Reading mutations in a nanobody against CheY

The target is the bacterial chemotaxis protein CheY: MTRILILDDDYLVRDMLERLMRRARYDVETAEDGAQALRLHRRHPVDLVITGILTPGEKGLGTLAEFRRSDPAVKIIAISGGGRIGPLSGMRAAALSGADRTFAKPVDTALLLAAVEELSAPPRLRSISSFENTPASQGR
The starting binder is a nanobody: QVQLVESGGGLVQVGGSLRLSCVVSGSDFGLSIIGWYRQAPGKRREMVADIIGNGLPEYAGSVKGRFTISRDNAKKTSYLQMNNVKPEDTGVYYCRLDFGRDYWGQGTQVTVSS

Co-folded model of the target and the binder:
């Protein structure tokens, strides 16, 4: 079961995203700040993090970078809010900080769900399968 | 300030179709849950369908396969397409918006006749 951590300091966004992911049958944890999120992940690792970021204030970018530094395997979706320059600058910054996907607020929930499904699917181990046709990824 | 106005109710023959609309004003219509509930005389209000954003709809078992919920965020409107209606579908249909708190419309009557 894919475990998802939702990190956003906006209660309404966090609540709606949690309900969306639970309806999609994911196992969901929530955090309101980065320190809580990192502690939760270290104690009970998640497969995917959905994190809000503020542009250009970069609240959340430090947390995103720490997730990537400490866990190269975790999938990260960043959702950028508005700012002086708008959400596109935040999306670029999140991608440079290691996000696997980026979205602007207001988030398109169909596209978000599709990204979560894609990122949470077991990798076909394209690197491993191409490297060596070993069945390690197809274990029981 | 937030208002939900249902329309499209009325009399419909068993096996027929009806489309309900709910127009939302005075609120953001983005990441929210919008849905339809119904209440028959002497019964509790029950969920019929809802949808989160433009994502996954859910349906009551009694209407699954017959009813379709959709939403048009640009028009701030939700639709409930009711097909193959049955006598048990008779009731007052309410639109609900969940965006931090619940907002309800006044309801529209649907009557299924044989």

Every structure and every outcome here is computed by a structure prediction model; no assay has measured any of them. Residues are numbered sequentially along each chain.

The first parent is the starting nanobody. Glu58 sits in its CDR2. What happens if E58T replaces this acidic side chain with a small, uncharged one?

Prediction: the mutant underperforms its parent in silico, so Glu58 stays. In the parent, Glu58 packs on the target's Arg23 and forms a salt bridge with it. The threonine mutant has no reliably placed interface. A likely reason is that threonine has no charge to offer the arginine.

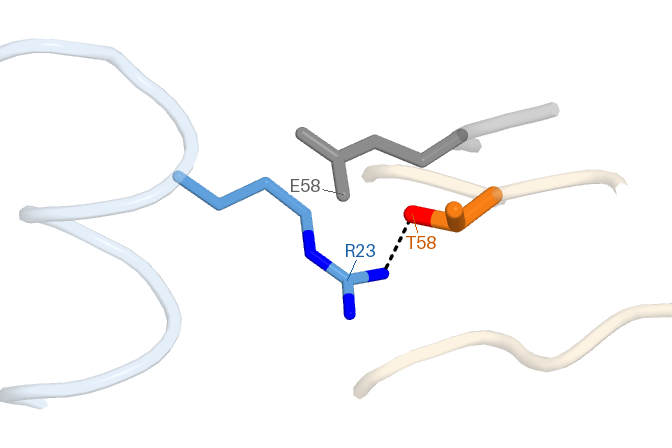
Close-up of E58T, with the old side chain in gray, the new one in orange and the target's Arg23 in blue. The close-ups each come from a single predicted structure, whose polar contacts are dashed; the text counts only contacts that most of the models share.

Asp98 lies in CDR3. How does the parent respond to D98Y, which trades a negative charge for a large aromatic ring with a hydroxyl group?

Prediction: the modelled interface improves, and D98Y is carried into the new parent. Asp98 made a salt bridge with the target's Arg19. Tyr98 instead packs on Met16 and Arg19 and hydrogen-bonds to Asp15. Nearby, the binder's Phe99 now packs on Met16, while Ile33 loses its packing on Arg19. The broad ring probably makes up for the lost charge pairing.

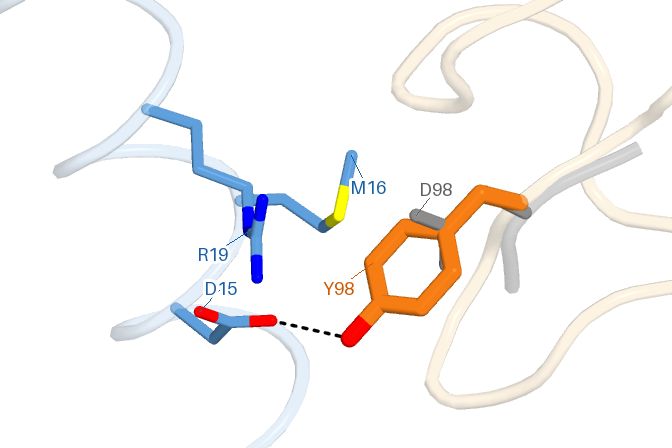
Close-up of D98Y beside the target's Asp15, Met16 and Arg19.

Leu56 is in CDR2. Can L56D, which puts a charged side chain in place of a greasy one, serve the binder here?

Prediction: the mutation is computed to be strongly unfavorable, and the parent keeps Leu56. That leucine packs on the target's Arg23, Ala24 and Leu113, while its backbone hydrogen-bonds to Arg23. With aspartate, the model finds no dependable arrangement. Aspartate probably cannot replace the greasy packing, even with an arginine close by.

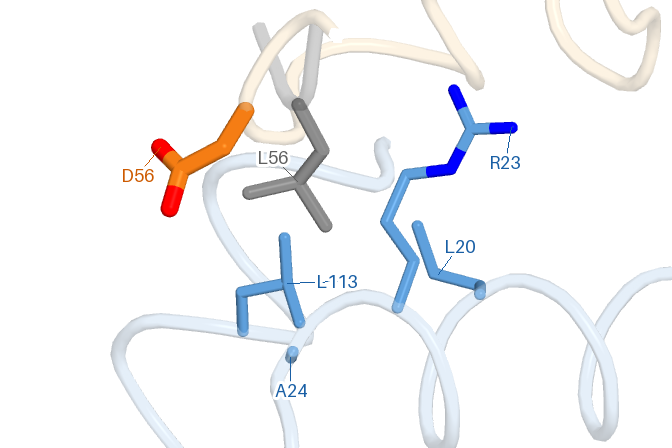
Close-up of L56D, laid onto the parent's pose, with the target's Leu20, Arg23, Ala24 and Leu113.

Ile52 is another CDR2 residue. What does I52N do, swapping a branched hydrophobic side chain for a polar one?

Prediction: a large loss, so the parent is unchanged. Ile52 packs on the target's Arg19, Leu20 and Arg23. The asparagine mutant gives no trustworthy interface to compare. Its polar side chain is probably a poor substitute in this packed spot.

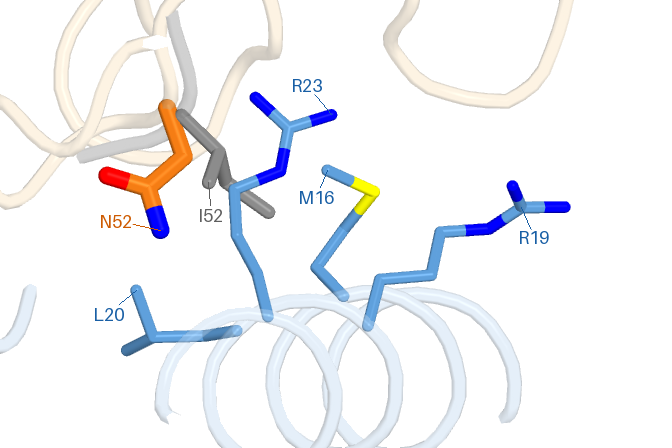
Close-up of I52N, laid onto the parent's pose, with the target's Met16, Arg19, Leu20 and Arg23.

Gly100 is in CDR3 and has no side chain. Would G100W, adding the bulkiest one available, help the binder hold its target?

Prediction: the mutant falls far short of the parent in silico, and Gly100 stays. The glycine makes only slight contact with the target's Leu12, so there is little interaction to lose. The tryptophan mutant is not placed with confidence. Sheer size may be the trouble, though the contacts do not show it.

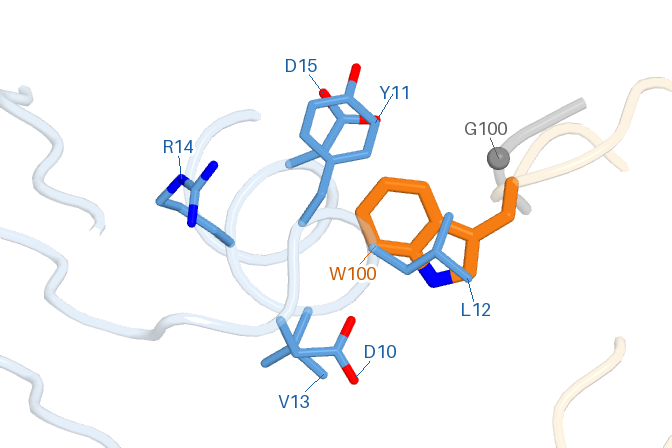
Close-up of G100W, laid onto the parent's pose, with the target's Asp10 to Asp15.

What if the same glycine receives a smaller, polar side chain instead, through G100Q?

Prediction: again the modelled interface deteriorates badly, and the mutation is dropped. Gly100 still has only its faint touch on the target's Leu12, and glutamine yields no settled interface. Since a polar side chain fares no better than an aromatic one, this position may simply have little tolerance for side chains.

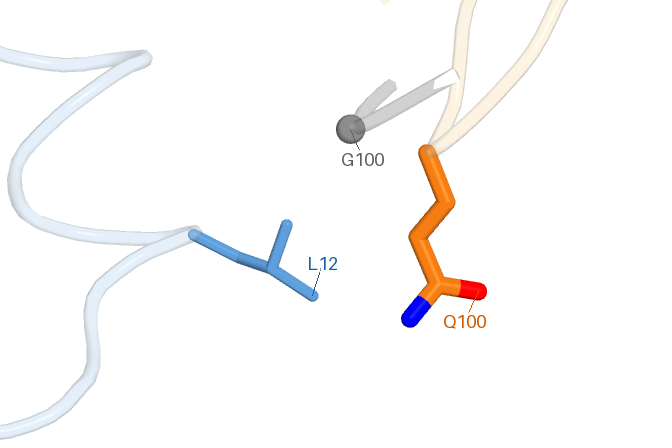
Close-up of G100Q beside the target's Leu12.

Phe99, also in CDR3, is next to the tyrosine introduced earlier. How does F99Y, which adds a hydroxyl group to the ring, compare with the parent?

Prediction: the mutant outperforms the parent in silico, and F99Y joins D98Y in the new parent. Phe99 packs on the target's Leu12 and Met16, and Tyr99 packs on the same residues. The aromatic ring is kept, but the listed contacts do not explain the gain.

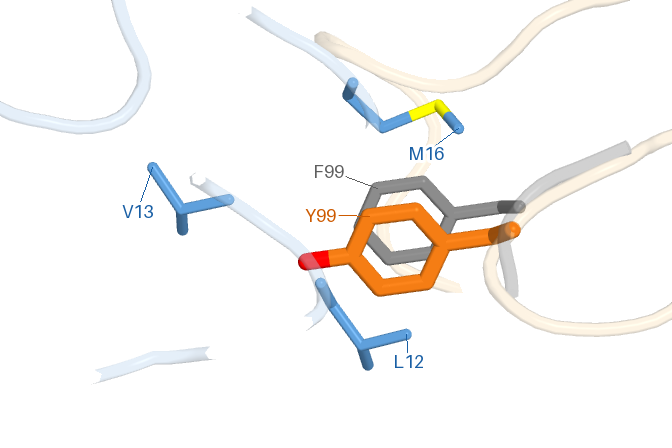
Close-up of F99Y with the target's Leu12, Val13 and Met16.

Back in CDR2, what follows from E58R, which reverses the charge at Glu58?

Prediction: a large loss, and Glu58 remains. In the parent it packs on the target's Arg23 and pairs with it in a salt bridge. The arginine mutant has no interface the model can vouch for. Placing one positive charge near another probably causes repulsion where there was attraction.

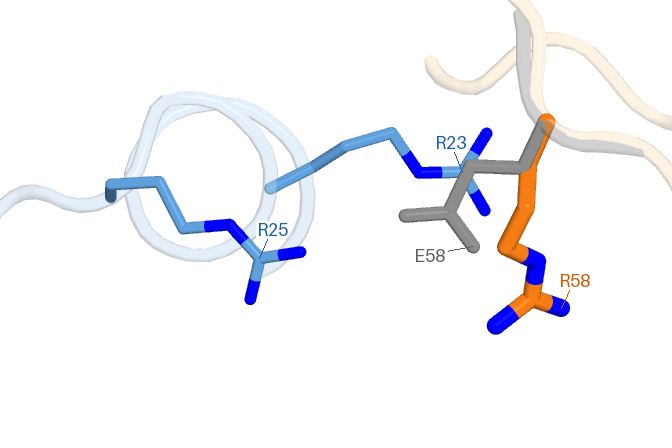
Close-up of E58R, laid onto the parent's pose, with the target's Arg23 and Arg25.

Pro57 sits between Leu56 and Glu58. What does P57N change, putting a flexible polar residue where a rigid one was?

Prediction: the mutation is computed to be highly unfavorable, so proline is retained. Pro57 only grazes the target's Arg23, and the mutant's interface cannot be read with confidence. The contacts do not account for so large a loss. Proline's stiffness may help to hold the loop, but that is a guess.

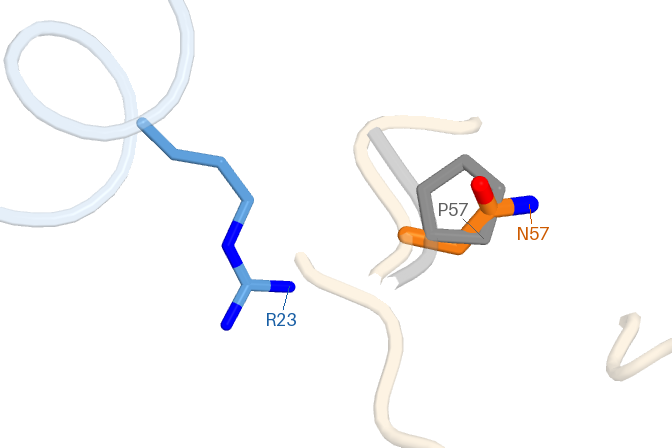
Close-up of P57N, laid onto the parent's pose, with the target's Arg23.

Asn54 is a polar CDR2 residue. Can N54D, almost the same size but negatively charged, take over its role?

Prediction: no; the mutant does far worse than the parent in silico, and Asn54 stays. Its side chain hydrogen-bonds to the target's Asp108 and Thr109 and to the backbone of Thr109 and Ala110, and its own backbone also bonds to Thr109. No comparable network is confidently modelled for the mutant. Repulsion between the new aspartate and Asp108 is a likely cause.

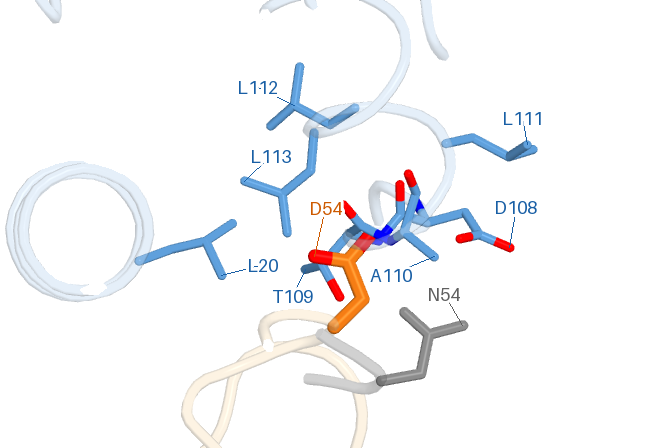
Close-up of N54D, laid onto the parent's pose, with target residues including Asp108, Thr109 and Ala110.

How does Glu58 compare with a shorter acid, as in E58D?

Prediction: the two come out about level, so the parent is kept. Glu58's packing and salt bridge with the target's Arg23 shrink to a slight contact from Asp58, and the binder's Tyr98 loses a hydrogen bond to Arg19. The near-tie is therefore surprising. Keeping a negative charge near Arg23 may be enough to offset the weaker contact.

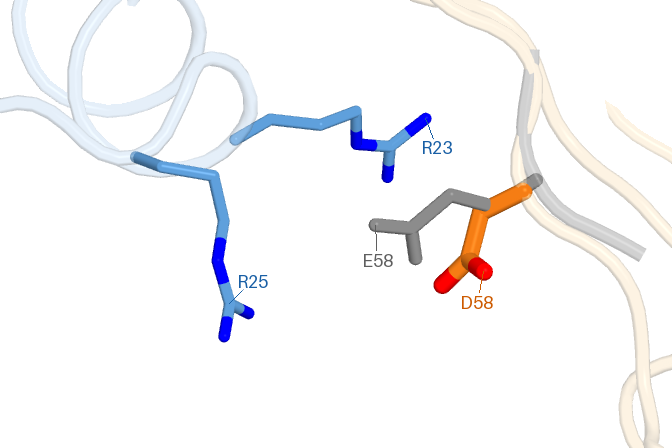
Close-up of E58D with the target's Arg23 and Arg25.

Ile52 can also be changed without losing its greasy character. What does I52L do?

Prediction: the modelled interface deteriorates sharply, and isoleucine remains. The parent's Ile52 packs on the target's Arg19, Leu20 and Arg23, yet leucine gives no firm placement. Both are hydrophobic and equal in size, so the shape of the side chain probably matters here as well as its greasiness.

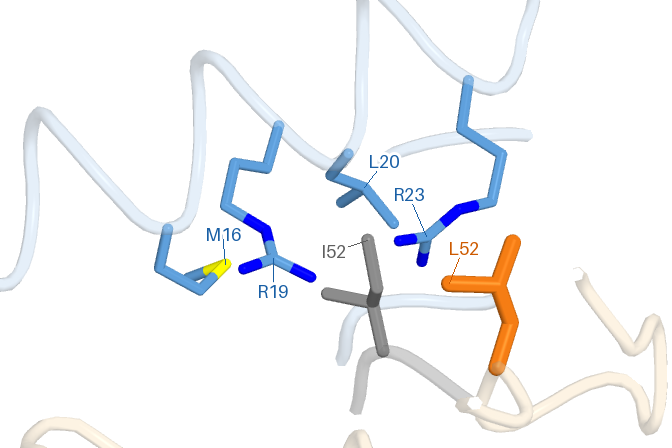
Close-up of I52L with the target's Met16, Arg19, Leu20 and Arg23.

What does a branched hydrophobic side chain do at Gly100, through G100I?

Prediction: a large loss, leaving the parent as it was. The glycine's light touch on the target's Leu12 gives way to an interface without a confident solution. Aromatic, polar and now aliphatic side chains all fail in the model, which suggests that glycine's lack of a side chain is itself useful.

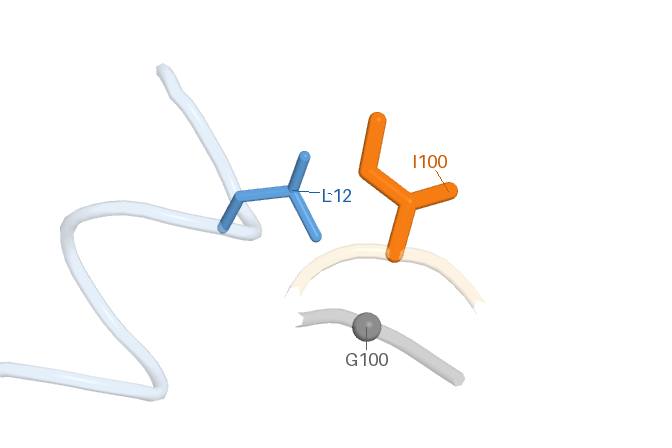
Close-up of G100I, laid onto the parent's pose, with the target's Leu12.

Leu31 belongs to CDR1. What comes of L31D, a change from greasy to negatively charged?

Prediction: the mutant greatly underperforms the parent in silico, so Leu31 stays. It packs on the target's Val13, Met16 and Leu17, and the aspartate mutant offers no dependable replacement for that packing. A charged group is probably out of place against these hydrophobic neighbors.

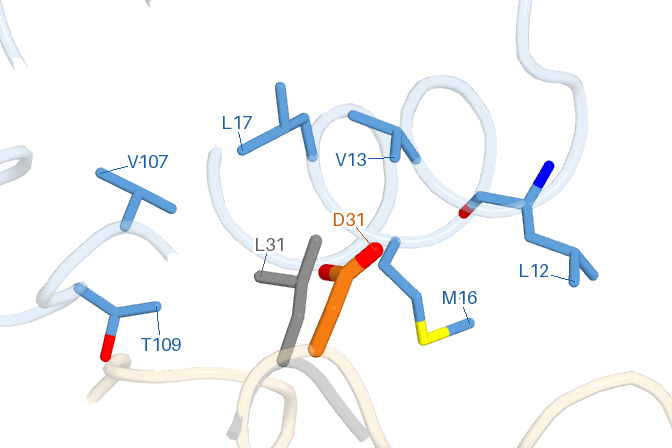
Close-up of L31D, laid onto the parent's pose, with target residues including Val13, Met16 and Leu17.

Asp50 is an acidic CDR2 residue. What if D50L makes it hydrophobic?

Prediction: the change is computed to be strongly unfavorable, and Asp50 is kept. It forms a salt bridge with the target's Arg23. Leucine cannot form one, and the mutant's interface is left unresolved. Losing the charge pairing is the likeliest reason.

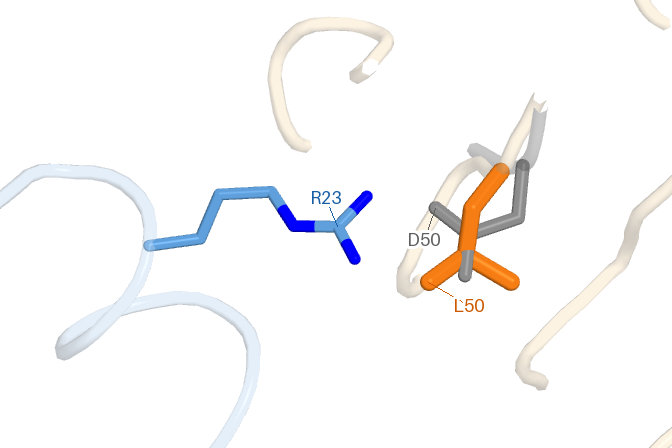
Close-up of D50L, laid onto the parent's pose, with the target's Arg23.

Gly55 is at the CDR2 stretch that faces Thr109. How does G55V, adding a compact greasy side chain, affect the parent?

Prediction: a large gain, and G55V joins D98Y and F99Y in the new parent. Gly55 offered a backbone hydrogen bond to the target's Thr109; Val55 packs on Thr109, Ala110 and Leu113 instead. The binder's Ile52 also gains packing on Met16, while Asn54 loses hydrogen bonds to Asp108 and to the backbone of Ala110. The new hydrophobic packing probably outweighs those losses.

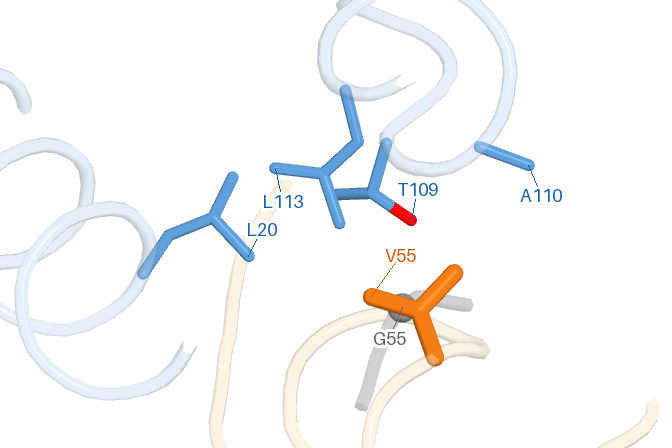
Close-up of G55V with the target's Leu20, Thr109, Ala110 and Leu113.

Gly30 is in CDR1, with no steady contact to the target. What does G30T add?

Prediction: hardly any difference, so the parent stands. Thr30 packs on the target's Pro106, and the binder's Asn54 regains a side-chain hydrogen bond to the backbone of Ala110. These extra contacts bring no predicted gain, and nothing in them explains why.

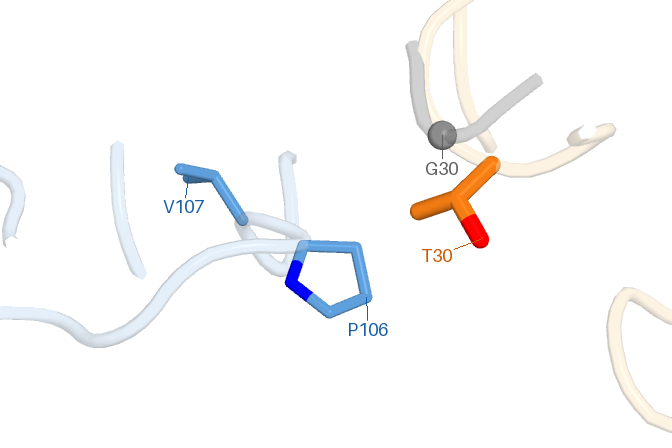
Close-up of G30T with the target's Pro106 and Val107.

If a negative charge is tried at Leu31, what about a long, positive one, as in L31R?

Prediction: the modelled interface deteriorates severely, and leucine stays. In this parent Leu31 packs on the target's Met16 and Leu17; the arginine mutant has no well-defined interface. Charges of either sign fail here, which fits a spot that prefers a greasy side chain.

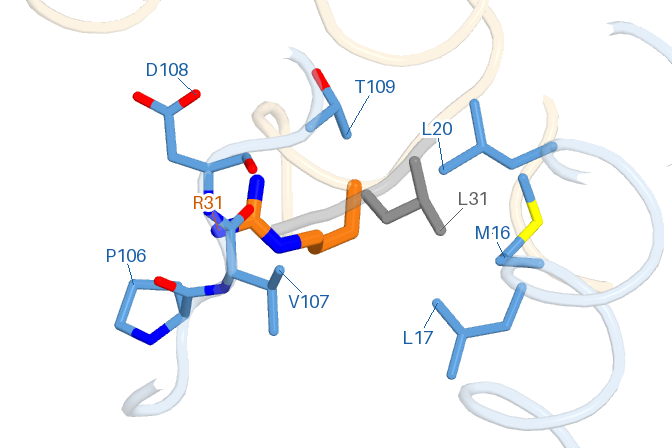
Close-up of L31R, laid onto the parent's pose, with target residues including Met16 and Leu17.

The overall best is the last parent, which carries D98Y, F99Y and G55V and is predicted to far outperform the starting nanobody: QVQLVESGGGLVQVGGSLRLSCVVSGSDFGLSIIGWYRQAPGKRREMVADIIGNVLPEYAGSVKGRFTISRDNAKKTSYLQMNNVKPEDTGVYYCRLYYGRDYWGQGTQVTVSS

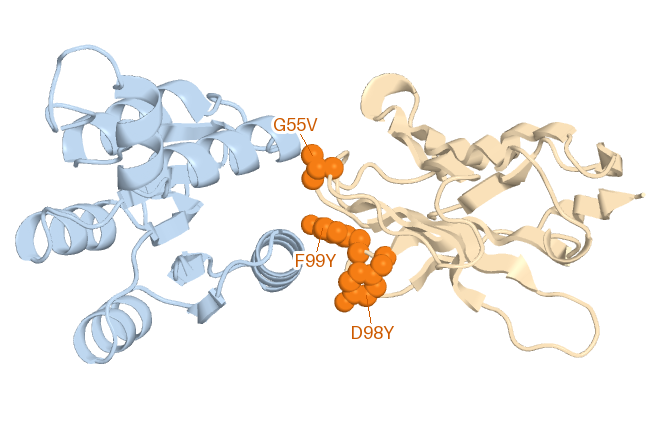
The whole final complex, with the target in pale blue, the binder in pale orange and the side chains that differ from the start as orange spheres.

What does this face of CheY want from a binder? Around Met16 and Leu17, the predictions favor a greasy residue at 31 and disfavor either charge. Ile33 also packs on Met16, but it is never tested. At 52, isoleucine is favored over both asparagine and leucine, so shape seems to count. Leucine suits 56, and valine at 55 adds packing on Thr109, Ala110 and Leu113.

Arg23 calls for negative charge: aspartate at 50, and glutamate or aspartate at 58, but not arginine. Asn54 should stay neutral and able to hydrogen-bond, since an acid there would face Asp108. In CDR3, tyrosines at 98 and 99 are favored over the original aspartate and phenylalanine, though the reason for the gain at 99 is unclear. Finally, the predictions advise leaving Gly100 and Pro57 alone: both barely contact the target, yet every replacement tried there is costly.